The target was a WGR domain-containing protein from Oceanospirillum: MIVRWQNEHDYCLVHIHQDMFGDWLLTKAWGQIGTQFGGLTHSLMESYDEAVTLMESIGTVQESRGMKRILQLDDQEKAADLFSDLIKSGEIQPS

The starting binder was a 123-residue nanobody: EVQLLESGGGEVQPGGSLRLSCAASGFTFRYTILSWYRQAPGKQREWVSTIVTEYLIFYAESVKGRFTISRDNAKNTLYLQMSSLRAEDTAVYYCAKHPGEIGFDFNSNVDYWGQGTLVTVKP

Predicted complex (target, then binder):
Amino acid sequence: MIVRWQNEHDYCLVHIHQDMFGDWLLTKAWGQIGTQFGGLTHSLMESYDEAVTLMESIGTVQESRGMKRILQLDDQEKAADLFSDLIKSGEIQPS
Amino acid sequence: EVQLLESGGGEVQPGGSLRLSCAASGFTFRYTILSWYRQAPGKQREWVSTIVTEYLIFYAESVKGRFTISRDNAKNTLYLQMSSLRAEDTAVYYCAKHPGEIGFDFNSNVDYWGQGTLVTVKP
Repeated sequence: MIVRWQNEHDYCLVHIHQDMFGDWLLTKAWGQIGTQFGGLTHSLMESYDEAVTLMESIGTVQESRGMKRILQLDDQEKAADLFSDLIKSGEIQPS
Repeated sequence: EVQLLESGGGEVQPGGSLRLSCAASGFTFRYTILSWYRQAPGKQREWVSTIVTEYLIFYAESVKGRFTISRDNAKNTLYLQMSSLRAEDTAVYYCAKHPGEIGFDFNSNVDYWGQGTLVTVKP
């Protein structure tokens, strides 16, 4: 699952995936659109339901800041492809 | 208690190769964001590379294509494979453990530093 919020200036991206050991992981990335400013968190989740609960909590905060959910993709293969594309596009890149 | 212990430093000729190791303990290794930094004499410590997952890896531009970060989760060991070494790569190399959060400048949010291992590239 991948979810993206943004406004004219800022973005927030959440990726929930299960690794090859069956562990659930949540990666949150945020920053200013078109810059290298931002950061990420990478977290082990106890379950898929815990990951979704945290994602919805993040979404509530983003929406209270006037950001809009512009993308949600639940298909694991398509979500992985989009996450890879965002890394390649440089929206999440080191300085 | 978190421990990070670097090894594998030494003297090498220009164009040579070294592999650095960082033996880690006291935390859940496979989920932890880990990095290499270096500090040349009289200079500020600079970021070299960060591994978040096997498919989410970052490199400083100065080392991209020459250095490879990796880890062995079974051995709790972080690696830096260095090749095509140059005189400017001479530095003390540190491994570092991050919390679950990092900035994209990679210059903040280090929980623990290793003691360092010296790499000298002879002129």

The site combined target strands, carrying Asp23, Gly38, Leu40 and His42, with a helix bearing Phe83 and Ile87. The nanobody's CDR1 loop lay near Asp23, CDR2 reached the helix, and CDR3 ran along the strand from Gly38 to His42. Numbering is sequential along each chain and follows no antibody scheme.

All structures and binding outcomes here were computational estimates, and none was measured. Each round mutated the template, meaning the best nanobody so far. Mutated residues belong to the binder, and their contact partners to the target.

## Round 1: position 30

Arginine 30 in CDR1, which formed a salt bridge with target Asp23, was changed to asparagine. Predicted affinity fell sharply, and no reliable pose emerged. A short, neutral amide probably could not replace the long, positive side chain.

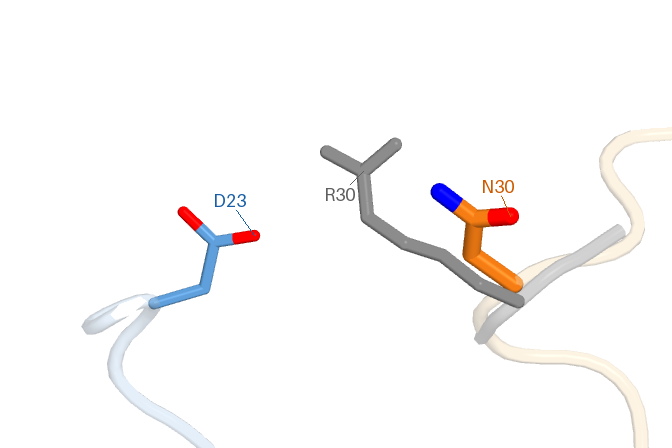
Arginine 30 to asparagine near Asp23, with the old side chain gray, the new one orange and target residues blue. The close-ups each come from a single predicted structure, whose polar contacts are dashed; the text counts only contacts that most of the models share.

## Round 2: position 56

Leucine 56 in CDR2, resting against target Phe83 and Ile87, was mutated to glutamine. This was predicted to weaken binding greatly. The nanobody could not be placed with confidence, perhaps because a flexible polar side chain suited this greasy helix face poorly.

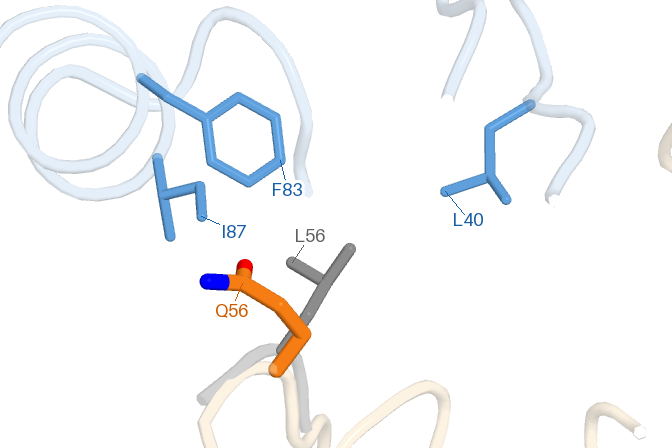
Leucine 56 to glutamine, overlaid on the template pose beside target Leu40, Phe83 and Ile87.

## Round 3: position 104

Phenylalanine 104 in CDR3, which covered target Gly38, Gly39, Leu40 and Ile92, was changed to methionine. Predicted affinity hardly moved, and the template stayed. Methionine lost a backbone hydrogen bond to Ser95 but covered the same patch, suggesting that an aromatic ring was dispensable.

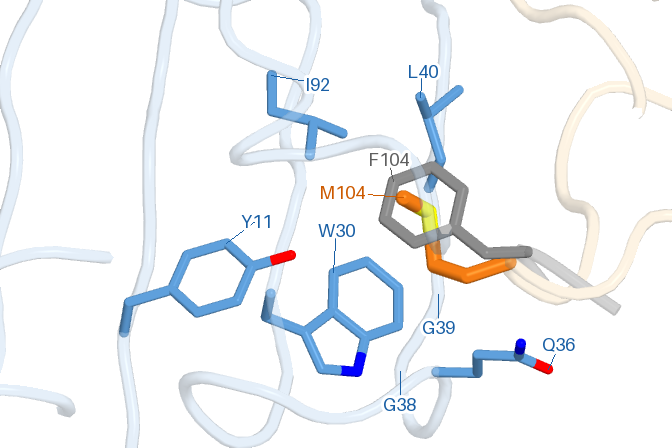
Phenylalanine 104 to methionine, with target Gly38, Gly39, Leu40 and Ile92.

## Round 4: positions 101 and 104

Glutamate 101 to phenylalanine was paired with phenylalanine 104 to tyrosine. The glutamate had touched target Trp30 and Thr41, and Phe104 the patch around Gly39. The variant was far inferior by the score and had no dependable pose. Added bulk may have crowded CDR3, but neither mutation could be blamed individually.

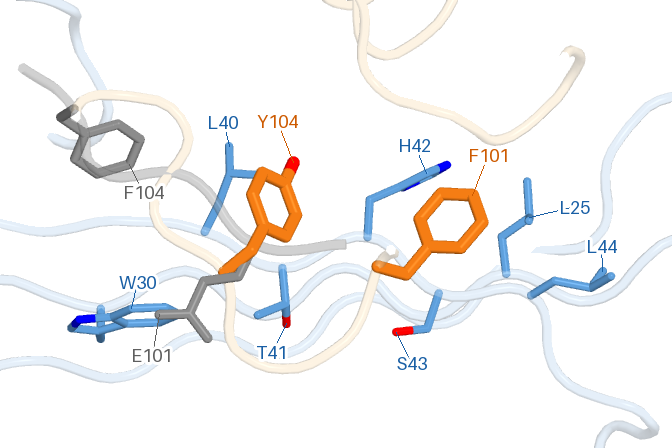
Glutamate 101 to phenylalanine and phenylalanine 104 to tyrosine, overlaid on the template pose near target Trp30, Leu40 and Thr41.

## Round 5: position 100

Glycine 100 in CDR3, whose backbone hydrogen-bonded to that of target His42, was changed to threonine. Predicted affinity rose, and this became the template. The bond persisted while binder Ile102 lost its packing against Leu40, so contacts did not explain the gain. Threonine, being less flexible than glycine, may have steadied the loop.

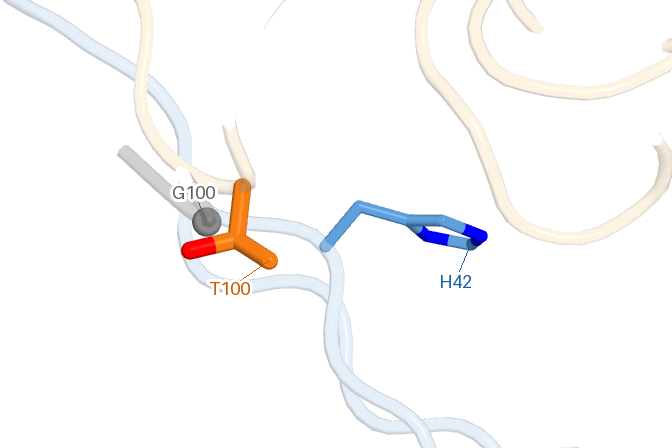
Glycine 100 to threonine beside target His42.

## Round 6: positions 30 and 102

Arginine 30 to glycine came with isoleucine 102 to valine. The arginine had engaged target Asp23 and Phe21, and the isoleucine the backbone of Leu40. The variant was predicted to bind more weakly and was dropped. Val102 kept the backbone bond and packed against Leu40, but Gly30 had no lasting contact. As in round 1, the missing salt bridge was a likely cause.

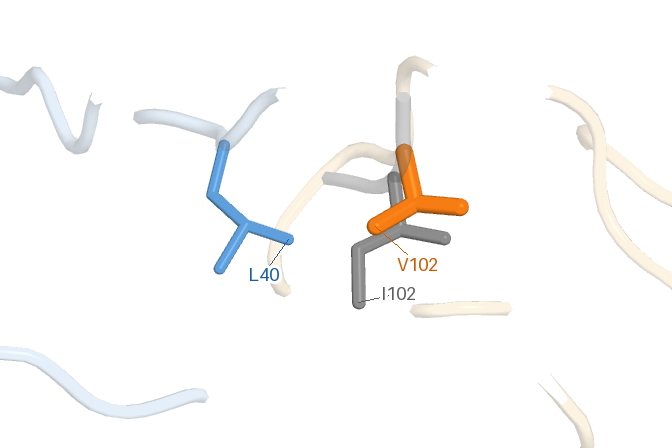
Isoleucine 102 to valine beside target Leu40.

## Round 7: position 33

Isoleucine 33 in CDR1, which leaned on target His42, was mutated to tyrosine. This was predicted to diminish binding severely. No convincing complex emerged, possibly because the larger ring did not fit against the strand.

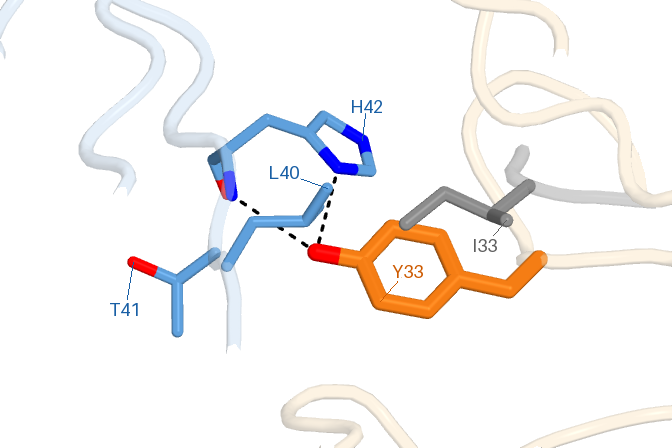
Isoleucine 33 to tyrosine near target Leu40, Thr41 and His42.

## Round 8: positions 56 and 57

Leucine 56 to histidine was combined with isoleucine 57 to leucine. Leu56 had contacted target Phe83 and Ile87, while Ile57 only grazed Lys88. The pair was about level by the score and was not kept.

His56 retained the helix contacts, added His17 and Thr27, and hydrogen-bonded to His15, while Leu57 just brushed Ile87. Elsewhere, packing shifted from target Pro94 to Gln93. Histidine's ring and hydrogen bond may have offset the cost of its polarity.

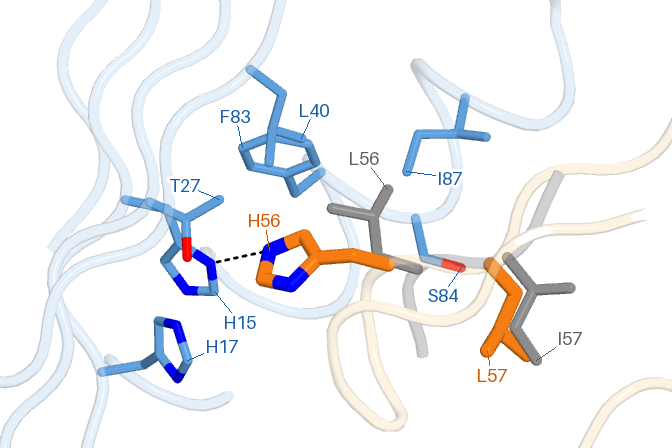
Leucine 56 to histidine and isoleucine 57 to leucine, with target His15, His17, Phe83 and Ile87.

## Round 9: positions 31 and 104

Tyrosine 31 to aspartate accompanied phenylalanine 104 to tryptophan. The CDR1 tyrosine had hydrogen-bonded to target Asp23 and touched Leu25 and Leu44, while Phe104 lay over the glycine patch. Predicted affinity was essentially unchanged, so the template stood.

Asp31 sat near the like charges of target Asp19 and Asp23. Trp104 spread further and gained hydrogen bonds to Tyr11 and the Trp30 backbone. A loss and a gain may have cancelled, though neither was tested alone.

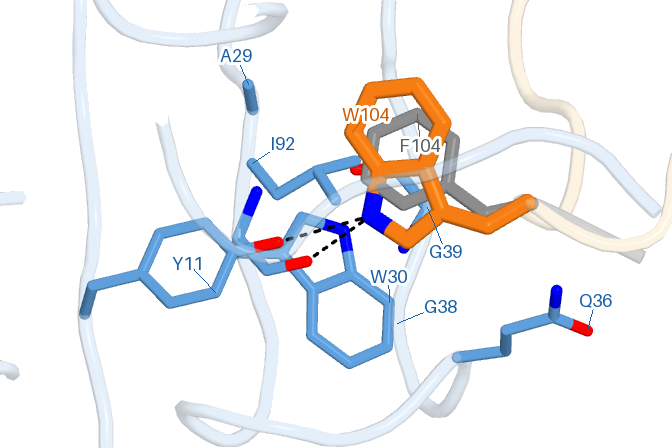
Phenylalanine 104 to tryptophan, with target Tyr11, Trp30, Gly38 and Ile92.

## Round 10: position 56

Leucine 56, still against target Phe83 and Ile87, was changed to lysine. Predicted affinity fell steeply, leaving no trustworthy pose. Burying a charge on that hydrophobic surface was probably too costly.

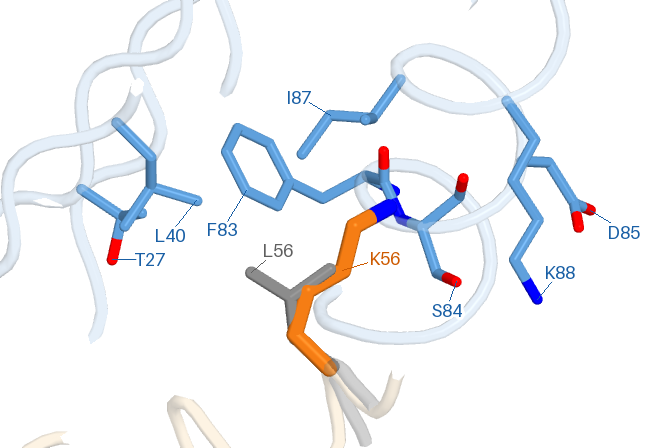
Leucine 56 to lysine, overlaid on the template pose near target Phe83 and Ile87.

## Round 11: position 55

Tyrosine 55 in CDR2, which touched target Ala80, was mutated to histidine. Predicted binding was similar, and tyrosine stayed. His55 only skimmed Phe83 and Ile87, while binder Ile102 regained its packing against Leu40. Another polar ring seemed tolerable here.

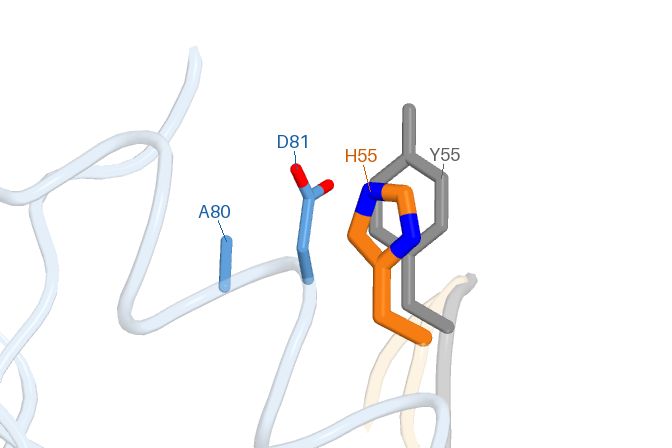
Tyrosine 55 to histidine near target Ala80 and Asp81.

## Round 12: positions 55 and 104

Tyrosine 55 to phenylalanine was joined by phenylalanine 104 to isoleucine. The old residues had contacted target Ala80 and the glycine patch, respectively. The variant was predicted to bind far more weakly. Phe55 touched His17 and Ala80, while Ile104 gained Gln36 but lost Leu40. Either the missing hydroxyl or isoleucine's branching near the backbone could have been responsible.

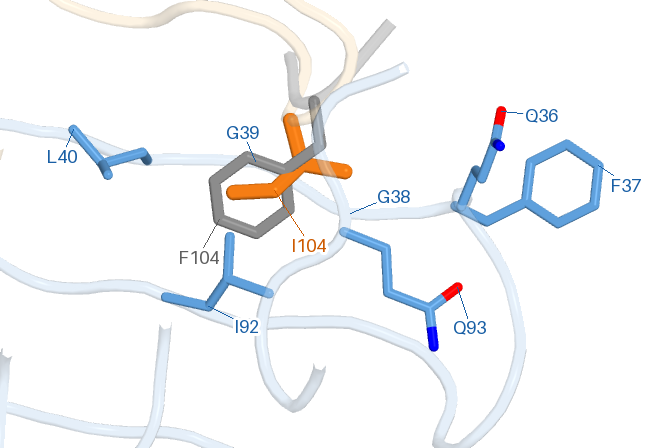
Phenylalanine 104 to isoleucine, with target Gln36, Gly38, Leu40 and Ile92.

## Round 13: positions 31 and 53

Tyrosine 31 to histidine was paired with threonine 53 to isoleucine. Tyr31 had contacted target Asp23, Leu25 and Leu44, whereas Thr53 in CDR2 scarcely reached His42. The pair was predicted to boost binding greatly and became the template.

His31 kept those contacts and hydrogen-bonded to both Asp19 and Asp23, and Ile53 settled against His17. Binder Phe58 also gained contact with target Ile92, and Phe104 a backbone bond to Ser95. Better polar pairing and added packing may both have helped, but their shares could not be separated.

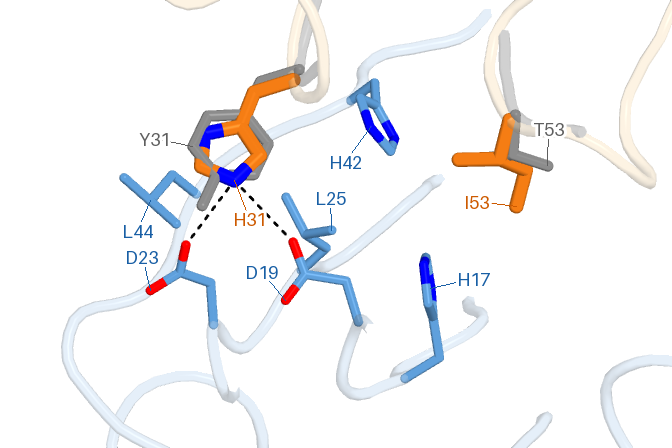
Tyrosine 31 to histidine and threonine 53 to isoleucine, with target His17, Asp19 and Asp23.

## Round 14: position 104

Phenylalanine 104, over target Gly38, Gly39, Leu40 and Ile92, was changed to leucine. This was predicted to strengthen binding and was carried forward. Leucine kept that packing and lost the Ser95 bond, so contacts offered no clear explanation. Its shape may simply have fitted the patch better.

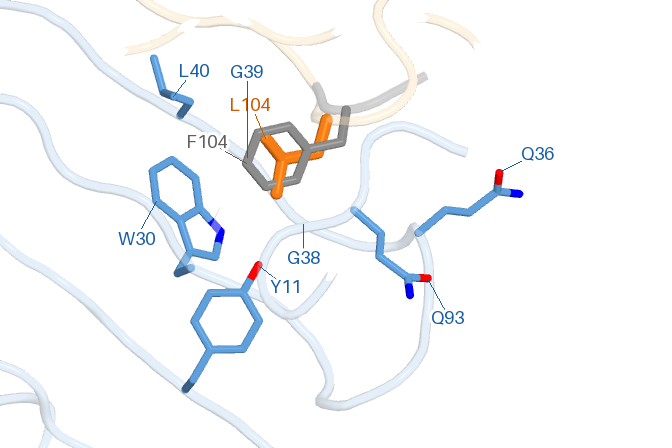
Phenylalanine 104 to leucine, with target Gly38, Gly39 and Leu40.

## Round 15: positions 56 and 58

Leucine 56 to glutamine came with phenylalanine 58 to tyrosine. Leu56 had touched target Phe83 and Ile87, and Phe58 had touched Leu40, Ile87 and Ile92. The result was far inferior by the score. Gln56 still met the helix, while Tyr58 exchanged Ile92 for Gln93. Polar groups on a hydrophobic surface were the likely problem, consistent with round 2.

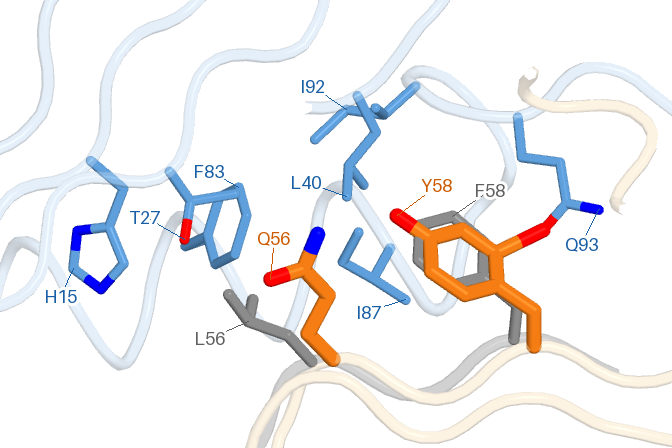
Leucine 56 to glutamine and phenylalanine 58 to tyrosine, with target Leu40, Phe83, Ile87 and Ile92.

## Round 16: position 55

Tyrosine 55 was mutated to asparagine. In this template it lay against target His15 and Ala80, hydrogen-bonding to His15 and, through its backbone, to Ser84. Predicted affinity fell a long way. Asn55 made only a hydrogen bond to the Ala80 backbone, suggesting that a ring's size and reach mattered.

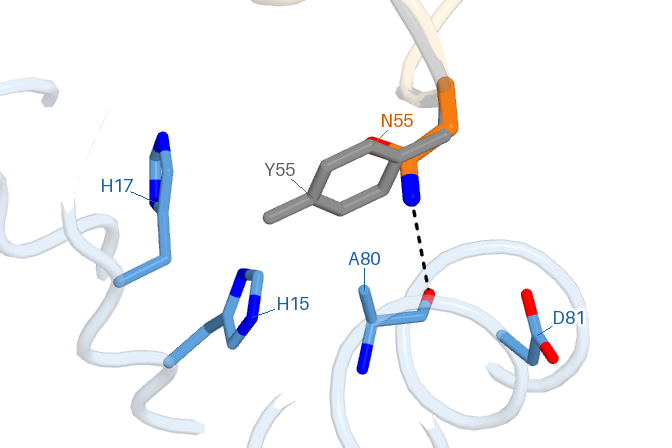
Tyrosine 55 to asparagine near target His15, His17 and Ala80.

## The resulting design

The best design came from round 14 and was far superior to the start by the score, with a confidently predicted interface. It carried tyrosine 31 to histidine, threonine 53 to isoleucine, glycine 100 to threonine and phenylalanine 104 to leucine.

Its sequence was: EVQLLESGGGEVQPGGSLRLSCAASGFTFRHTILSWYRQAPGKQREWVSTIVIEYLIFYAESVKGRFTISRDNAKNTLYLQMSSLRAEDTAVYYCAKHPTEIGLDFNSNVDYWGQGTLVTVKP

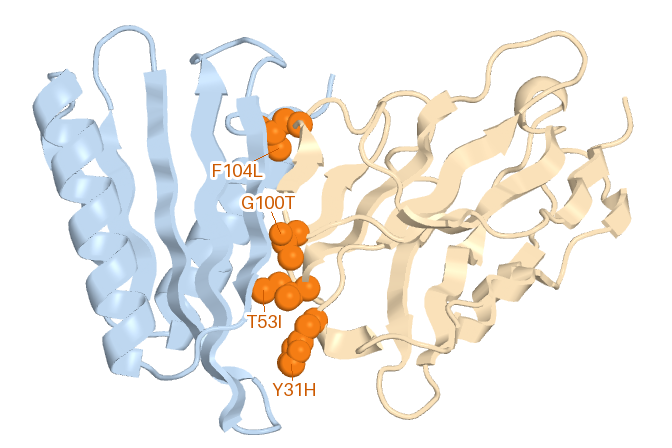
The final complex, with the target pale blue, the binder pale orange and the mutated side chains as orange spheres.

## What the target wanted

Facing target Asp19 and Asp23, the predictions favored a positive arginine at binder position 30 and a hydrogen-bonding ring at 31. Histidine did best there, together with an isoleucine at 53 against target His17. In CDR2 they also favored a polar ring at 55, and hydrophobic Leu56 and Phe58 over the target surface around Ile87.

Along the target strand, they favored backbone pairing through binder positions 100, 102 and 104, with threonine at 100 and leucine at 104. They disfavored removing Arg30, enlarging Ile33 to tyrosine, shrinking Tyr55 to asparagine, and placing glutamine or lysine at 56. Phenylalanine at 55 or 101, tyrosine at 58 or 104, and isoleucine at 104 were tried only in unfavorable pairs, so their individual effects remained uncertain.